A binder for this site on a DHHA1 domain-containing protein from a Flavobacteriales bacterium faces a mixed chemical surface. A glycine-rich loop presents backbone polar groups and an aspartate, while neighboring helices combine hydrophobic and charged side chains. All structures and binding effects described here are computed, not measured.

Target sequence: MNYGLSVKGVRLAAFFMERPDRVKISMRSKGLLPVDRFLSAHFDGGGHANAAGGQSTAPLPEVVARFMELLPSFIAAHPE

Starting antibody Fv: VH: DVQLQESGPSLVKPSQTLSLTCSVTGDSITRGGWSWIRKFPGNRLEYMGYVNSAGNTYYNPSLKSRISITRDTSKNQYYLDLNSVTTEDTATYYCANRFRDYWGQGTLVTVSA VL: DIVLTQSPATLSVTPGNSVSLSCRASQSIGSFLHWYQQKSHESPRLLIKAASKLVSGIPSRFSGSGSGTDFTLSINSVETEDFGMYFCQQYLEPIVTFGGGTKLEIK

Folding the sequences together gives this model.
């Protein structure tokens, strides 16, 4: 099952892809928000500042809930 | 139930390499992130680095030329190598999970001539 | 590098009284701050996650507040089992940092 998210004002998109043993996360952004640092710090991920991947072994609803919990604080800590 | 256990020498001479093993049970080291953290005399904690599920490593810049974190997925173990140690490297070394509150008991390593 | 400064370094308290421990970050870290307790000869134990969220199983006399650069751990009615070291940790970035710690000791 796939789940997409767009955040107005920050120009980012996230996709969640359910796999048999984990949830994969893909993020894209425009501008200065370093999505690679977000995913490497919090979702076992990495990549480039505007195009990064991550993952979690938690169920999809928990992954999305945690993602939505952390992202606003991360954006606030990177105000550009 | 996830358990982490450090093992290795308790005494290392200056200029040698400090090598430690973390044995993990109850979870696979191919998932999540696995860290090394040390506590100096005087109670200061330092995060040394971690290895993620893909095998990529992230190191504290203060240690970058001296530290190596590796793993053996068949043994479910990961390792710390710290090169060219000095007495300043005397500390209690912990293995820990990067994303969950799981810590080993810690092992004291003394660097002394 | 994100530096966390904890104050005071040592806090002496009579059991039953309340205390507050301070952690200040050198730059904004949002709410990406954990509080740990470490008693003698034990591994650190997570008390508060995300600045203010009490971890399951931790007594309700512990609470956390703050965001950005200034954070506080409060302990209402300190008990004898609470004596030990308290560390804040930022986890905004892949490499975390810890504060220098506050030792809570009996007065």
């Amino acid at each position: 099952m796939n789940y997409g998210l767009s955040v107005k004002g920050v120009r980012l998109a996230a996709f969640f892809m359910e796999r048999p043993d984990r949830v994969k996360i893909s993020m894209r952004s425009k501008g200065l928000l370093p999505v690679d640092r977000f995913l490497s710090a919090h979702f076992d991920g990495g990549g480039h500042a505007n195009a990064a991947g991550g993952q979690s072994t938690a169920p999809l609803p928990e992954v999305v809930a945690r993602f939505m919990e952390l992202l606003p604080s991360f954006i606030a800590a990177h105000p550009e | 139930d996830v358990q982490l256990q450090e093992s290795g020498p308790s005494l290392v001479k200056p200029s040698q390499t400090l090598s430690l093993t973390c044995s993990v049970t109850g979870d696979s080291i191919t998932r999540g992130g696995w860290s090394w953290i040390r506590k100096f005399p005087g109670n200061r904690l330092e995060y040394m680095g971690y290895v993620n599920s893909a095998g990529n490593t992230y190191y504290n810049p203060s240690l970058k030329s001296r530290i190596s974190i590796t793993r053996d997925t068949s043994k479910n173990q990961y390792y710390l190598d710290l090169n060219s140690v000095t007495t300043e490297d005397t500390a209690t070394y912990y293995c820990a999970n990067r994303f969950r509150d799981y810590w080993g008991q810690g092992t004291l390593v003394t660097v002394s001539a | 590098d994100i530096v966390l400064t904890q104050s005071p370094a040592t806090l002496s308290v009579t059991p039953g009284n309340s205390v507050s421990l301070s952690c200040r970050a050198s730059q904004s870290i949002g709410s990406f701050l954990h509080w740990y307790q470490q008693k003698s000869h034990e591994s650190p134990r997570l008390l508060i996650k995300a600045a203010s969220k009490l971890v399951s199983g931790i007594p309700s006399r512990f609470s956390g507040s703050g965001s950005g650069t200034d954070f506080t751990l409060s302990i209402n009615s300190v008990e004898t089992e609470d004596f030990g070291m308290y560390f804040c940790q930022q986890y905004l970035e892949p490499i975390v940092t810890f504060g220098g710690g506050t030792k809570l000791e009996i007065k």

Numbering is sequential along each chain. Binder residues are marked VH or VL, and the parent is the best design at each stage.

## Mutant 1

With VH G32L and VL P94S, the Fv is predicted to bind worse than the starting design, which remains the parent. VH G32 grazes target D44, and VL P94 rests against target S40 and A41. Leucine may crowd the aspartate, or serine may loosen CDR-L3, but the mutant has no reliable pose to distinguish these possibilities.

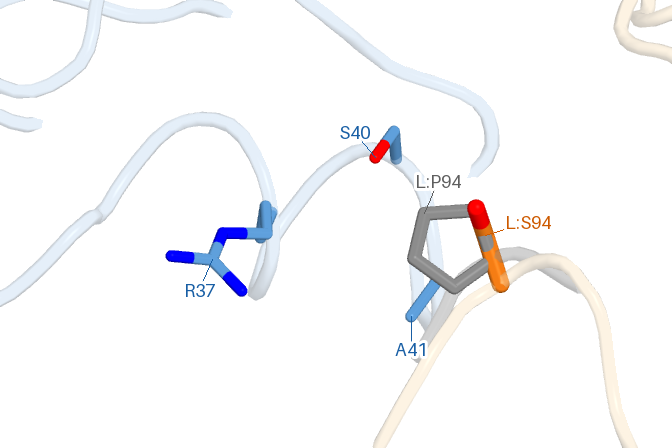
VL P94S overlaid on the parent pose, with the old side chain gray, the new one orange, and target R37, S40 and A41 blue. In every panel, a dashed line is a polar contact in that particular model; only those that persist from model to model count as bonds in the text.

## Mutant 2

Predicted binding strength for VH S53E is lower than for the parent. The CDR-H2 serine hydrogen-bonds to target D44 and Q55. The mutant cannot be placed with confidence, but a longer, acidic side chain would probably disrupt these bonds and repel the aspartate.

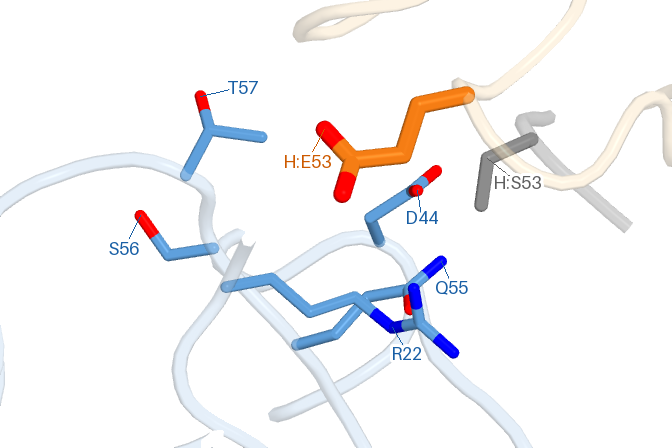
VH S53E beside target R22, D44 and Q55.

## Mutant 3

If VL G30T and S31Q are applied, binding is expected to fall sharply. Both original residues brush target S73, and the glycine also approaches target A77. Larger side chains may not fit CDR-L1 here, although such marginal contacts do not explain the size of the loss, and no dependable pose emerges.

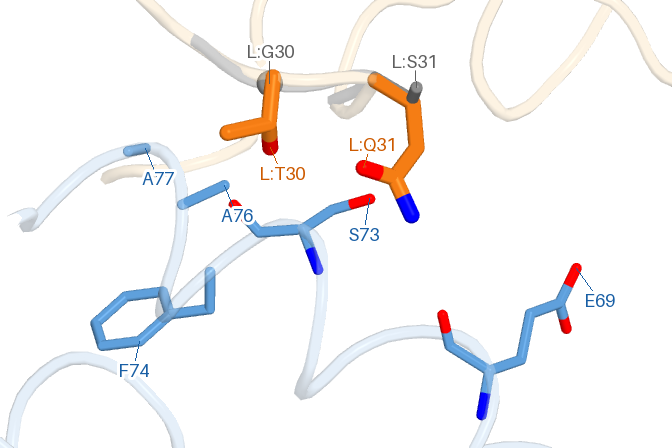
VL G30T and S31Q overlaid on the parent pose near target S73 and A77.

## Mutant 4

Carrying VH Y58R and VL E93K, the modelled complex appears far less stable. VH Y58 lies against target S40 and hydrogen-bonds to the target G45 backbone, while VL E93 forms a salt bridge with target R37. The new geometry is uncertain, but adding positive charge near that arginine is plausibly repulsive.

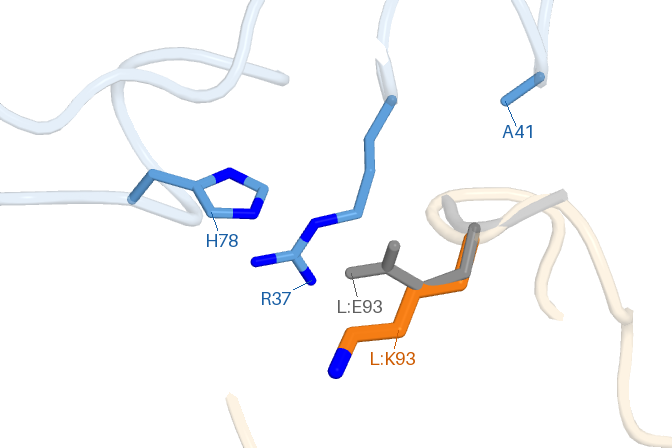
VL E93K overlaid on the parent pose near target R37, A41 and H78.

## Mutant 5

Introduced into the binder, VL L92V severely compromises predicted affinity. This CDR-L3 leucine nestles against target F74, A77 and H78, and the valine mutant lacks a credible pose. Valine is also hydrophobic, but it is shorter and branches nearer the backbone, suggesting that reach and shape matter here.

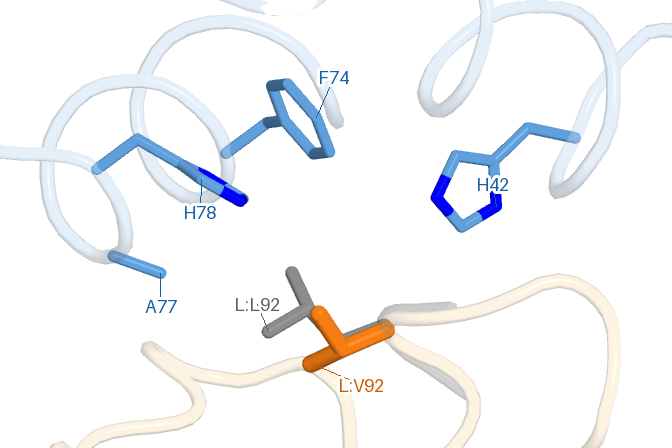
VL L92V overlaid on the parent pose near target F74, A77 and H78.

## Mutant 6

With VH S53G and VL P94Y in place, the Fv is predicted to bind much worse. Glycine removes the hydroxyl facing target D44 and Q55, and tyrosine adds bulk where proline meets target S40 and A41. Either could be responsible, and the mutant's placement is unresolved.

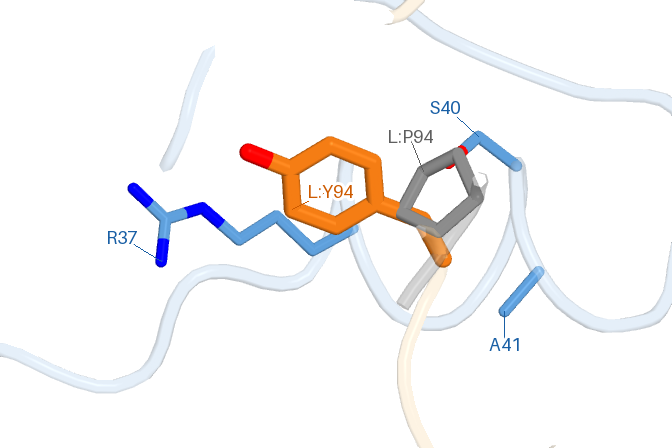
VL P94Y beside target R37, S40 and A41.

## Mutant 7

Computed binding strength for VH S53T with VL P94D is far below the parent's. Threonine keeps a hydroxyl but adds a methyl near target D44, while aspartate replaces a rigid ring with a charge beside target A41. Crowding or the cost of burying charge may contribute, though no trustworthy pose supports either.

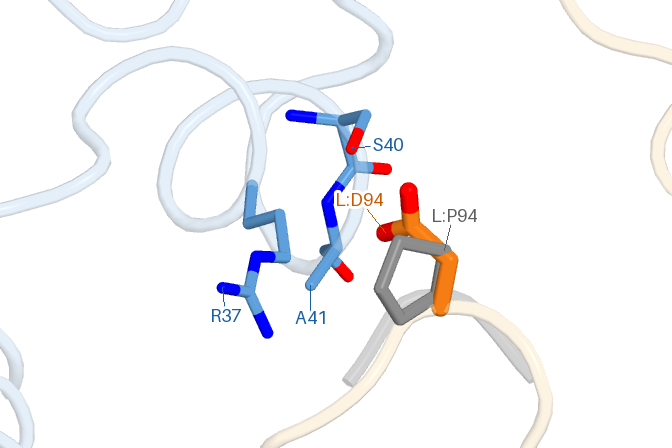
VL P94D overlaid on the parent pose near target R37, S40 and A41.

## Mutant 8

If VH R31K and VL Y91L are made, binding is expected to decline. In the parent, VH R31 contacts target T57 and VL Y91 leans on target H42. Leucine may substitute poorly for an aromatic ring against histidine, but the new contacts are uncertain and the substitutions are not separated.

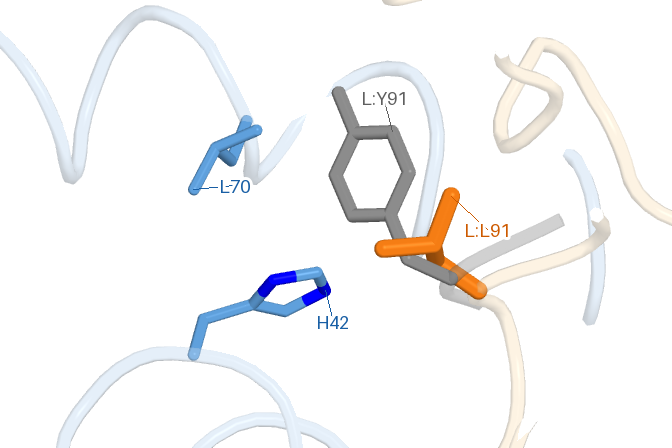
VL Y91L beside target H42 and L70.

## Mutant 9

Carrying VL I29M and F32P, the modelled complex appears about as stable as the parent, which is retained. VL F32 contacts target H42, L70, S73 and F74, whereas proline keeps only S73. Methionine shifts a glancing contact from target A77 to S73. That serine also gains a hydrogen bond from the VL S31 backbone and packing from VL L92, which leaves target H78. These gains may offset the missing ring.

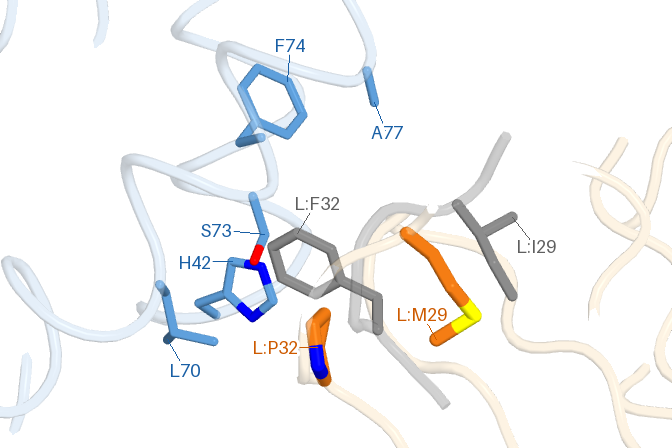
VL F32P and I29M near target H42, L70, S73 and F74.

## Mutant 10

Together, VH R31Y and F99Y improve predicted affinity, and this mutant becomes the parent. VH Y31 keeps the contact with target T57 and adds a hydrogen bond to target D21. In CDR-H3, VH Y99 preserves packing against target H42 and D44, reaches A41, and hydrogen-bonds to the S40 and D44 backbone. Its hydroxyl seems well suited to these polar main-chain groups, although neither substitution is tested alone. The VH G32 backbone also bonds to target D44, and VH R98 gains packing against target A41.

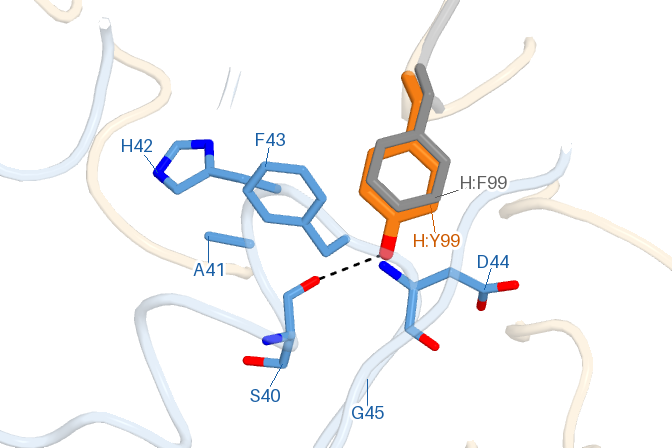
VH F99Y beside target S40, A41, H42 and D44.

## Mutant 11

With VL F32I, the Fv is predicted to bind better, and the substitution is carried forward. Isoleucine retains target L70 and S73 but gives up H42 and F74, while the VL L92 backbone gains a hydrogen bond to target H42. The smaller side chain may make room for that bond. The improvement comes despite VH Y31 losing target D21 and T57, and VL L92 losing target A77.

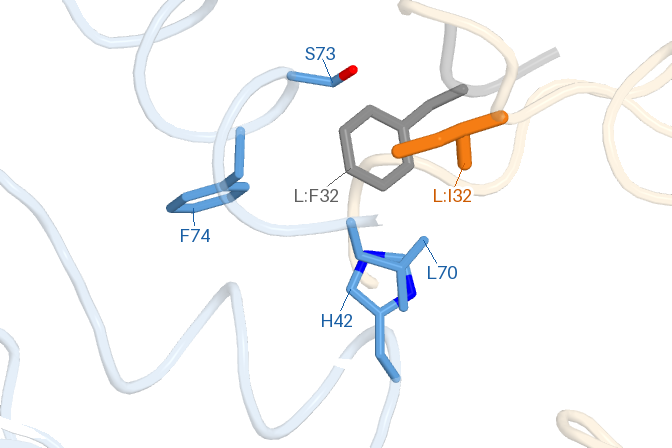
VL F32I beside target H42, L70, S73 and F74.

## Mutant 12

Predicted binding strength for VH S53K with R98K is far lower than for the parent. VH S53 bonds to target D44 and Q55, and VH R98 to the target A41 backbone. No convincing pose is found. Despite complementing the aspartate's charge, lysine may be too long to replace serine, and it cannot reproduce arginine's bonding geometry.

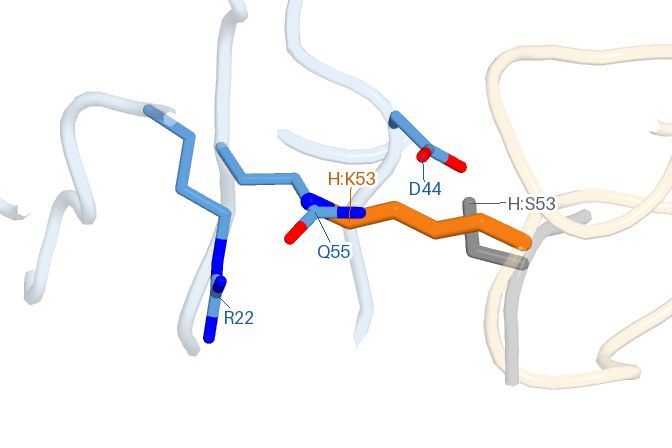
VH S53K overlaid on the parent pose near target R22, D44 and Q55.

## Mutant 13

If VH Y99Q is applied, binding is expected to weaken. Glutamine holds no persistent contact, giving up tyrosine's backbone bonds to target S40 and D44 and its packing against H42 and D44. VH N52 also loses its bond to target G45, and VH R98 its packing against target A41, although VL P94 gains target S40. Polarity without the ring appears insufficient.

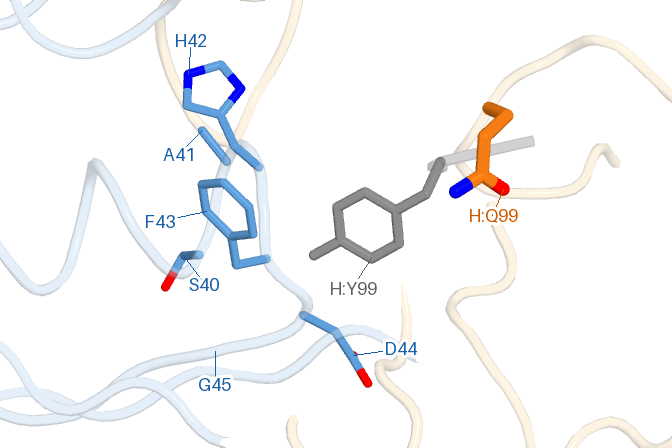
VH Y99Q beside target S40, H42, D44 and G45.

## Mutant 14

Carrying VH R100K and the reversion VL I32F, the modelled complex appears less stable. Neither residue at VH 100 steadily engages the target. Phenylalanine recovers target H42 and F74, and the earlier contacts of VH Y31 and VL L92 return, but the VL L92 backbone bond to target H42 disappears. This mirrors mutant 11 and points to the reversion, without excluding an indirect effect of lysine.

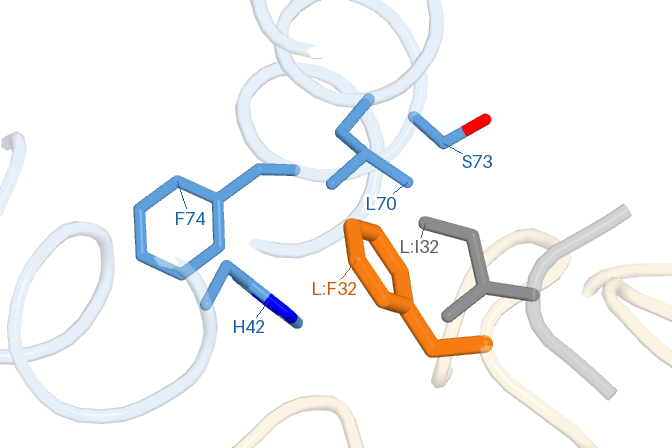
VL I32F beside target H42, L70, S73 and F74.

## Mutant 15

Introduced into CDR-H2, VH Y50F and Y58S raise predicted affinity, giving a new parent. VH 50 loses its hydrogen bond to the target S40 backbone, and VH 58 loses both its packing against target S40 and its bond to target G45. Both new residues merely skim target S40, while VH Y31 gains packing against target Q55. The contacts do not readily explain the improvement.

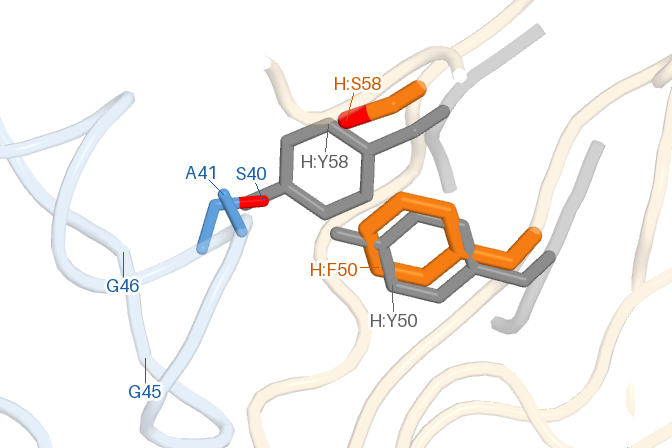
VH Y50F and Y58S near target S40, A41, G45 and G46.

## Mutant 16

With VL K53N and E93L, the Fv is predicted to bind about as well as the parent, and neither is adopted. The respective salt bridges to target E69 and R37 vanish. Asparagine finds no lasting partner, while leucine meets target F74. The new packing may compensate, or the bridges may contribute little once the cost of shedding water is paid.

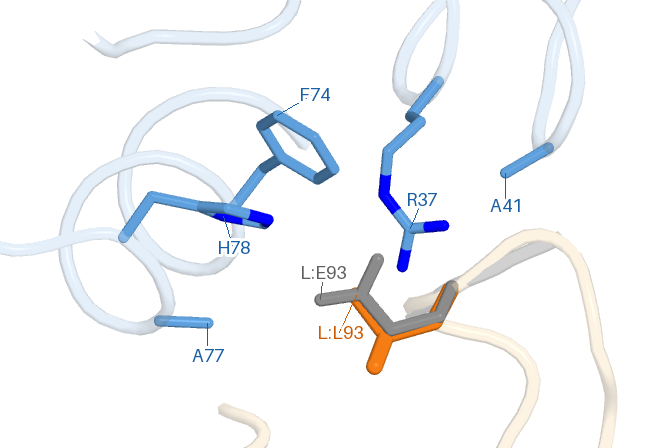
VL E93L beside target R37, F74 and H78.

## Mutant 17

Computed binding strength for VL L92D is far below that of the parent, which is kept. The leucine sits against target S73 and F74, with its backbone bonded to target H42. The mutant has no well-defined pose, and burying a carboxylate against phenylalanine is probably costly.

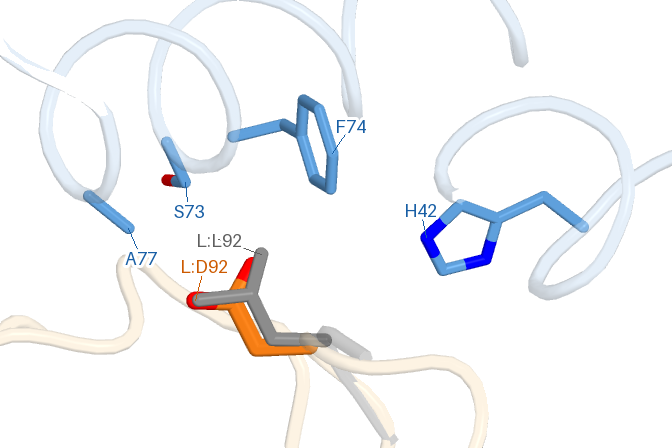
VL L92D overlaid on the parent pose near target H42, S73 and F74.

## Final design and site preferences

The best design is mutant 15, which carries VH R31Y, Y50F, Y58S and F99Y with VL F32I. It is predicted to bind far better than the starting Fv, through a confidently modelled interface.

Final sequence: VH: DVQLQESGPSLVKPSQTLSLTCSVTGDSITYGGWSWIRKFPGNRLEYMGFVNSAGNTSYNPSLKSRISITRDTSKNQYYLDLNSVTTEDTATYYCANRYRDYWGQGTLVTVSA VL: DIVLTQSPATLSVTPGNSVSLSCRASQSIGSILHWYQQKSHESPRLLIKAASKLVSGIPSRFSGSGSGTDFTLSINSVETEDFGMYFCQQYLEPIVTFGGGTKLEIK

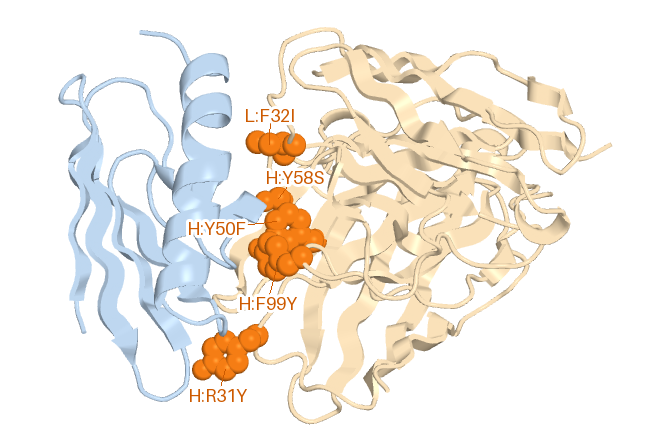
The final complex, with the target pale blue, the binder pale orange, and side chains that differ from the start as orange spheres.

The predictions favor a binder that hydrogen-bonds extensively to target S40 through G45. Tyrosine suits VH 99, combining ring packing with bonds to the target backbone. A small hydroxyl side chain at VH S53 engages target D44 and Q55, while VH G32, N52 and R98 bond to target D44, G45 and A41, respectively.

Against the helices, the models prefer leucine at VL 92 on target S73 and F74, and isoleucine over phenylalanine at VL 32 beside target L70. VL P94 is best retained, although all its replacements come in pairs. The tyrosines at VH 50 and 58 appear unnecessary, and the two VL salt bridges seem exchangeable for packing.

The predictions disfavor a shorter or acidic residue at VL 92, glutamate at VH 53 and glutamine at VH 99. Paired substitutions also caution against other replacements of VH S53, larger residues at VL 30 and 31, and positive charge at VH 58 and VL 93.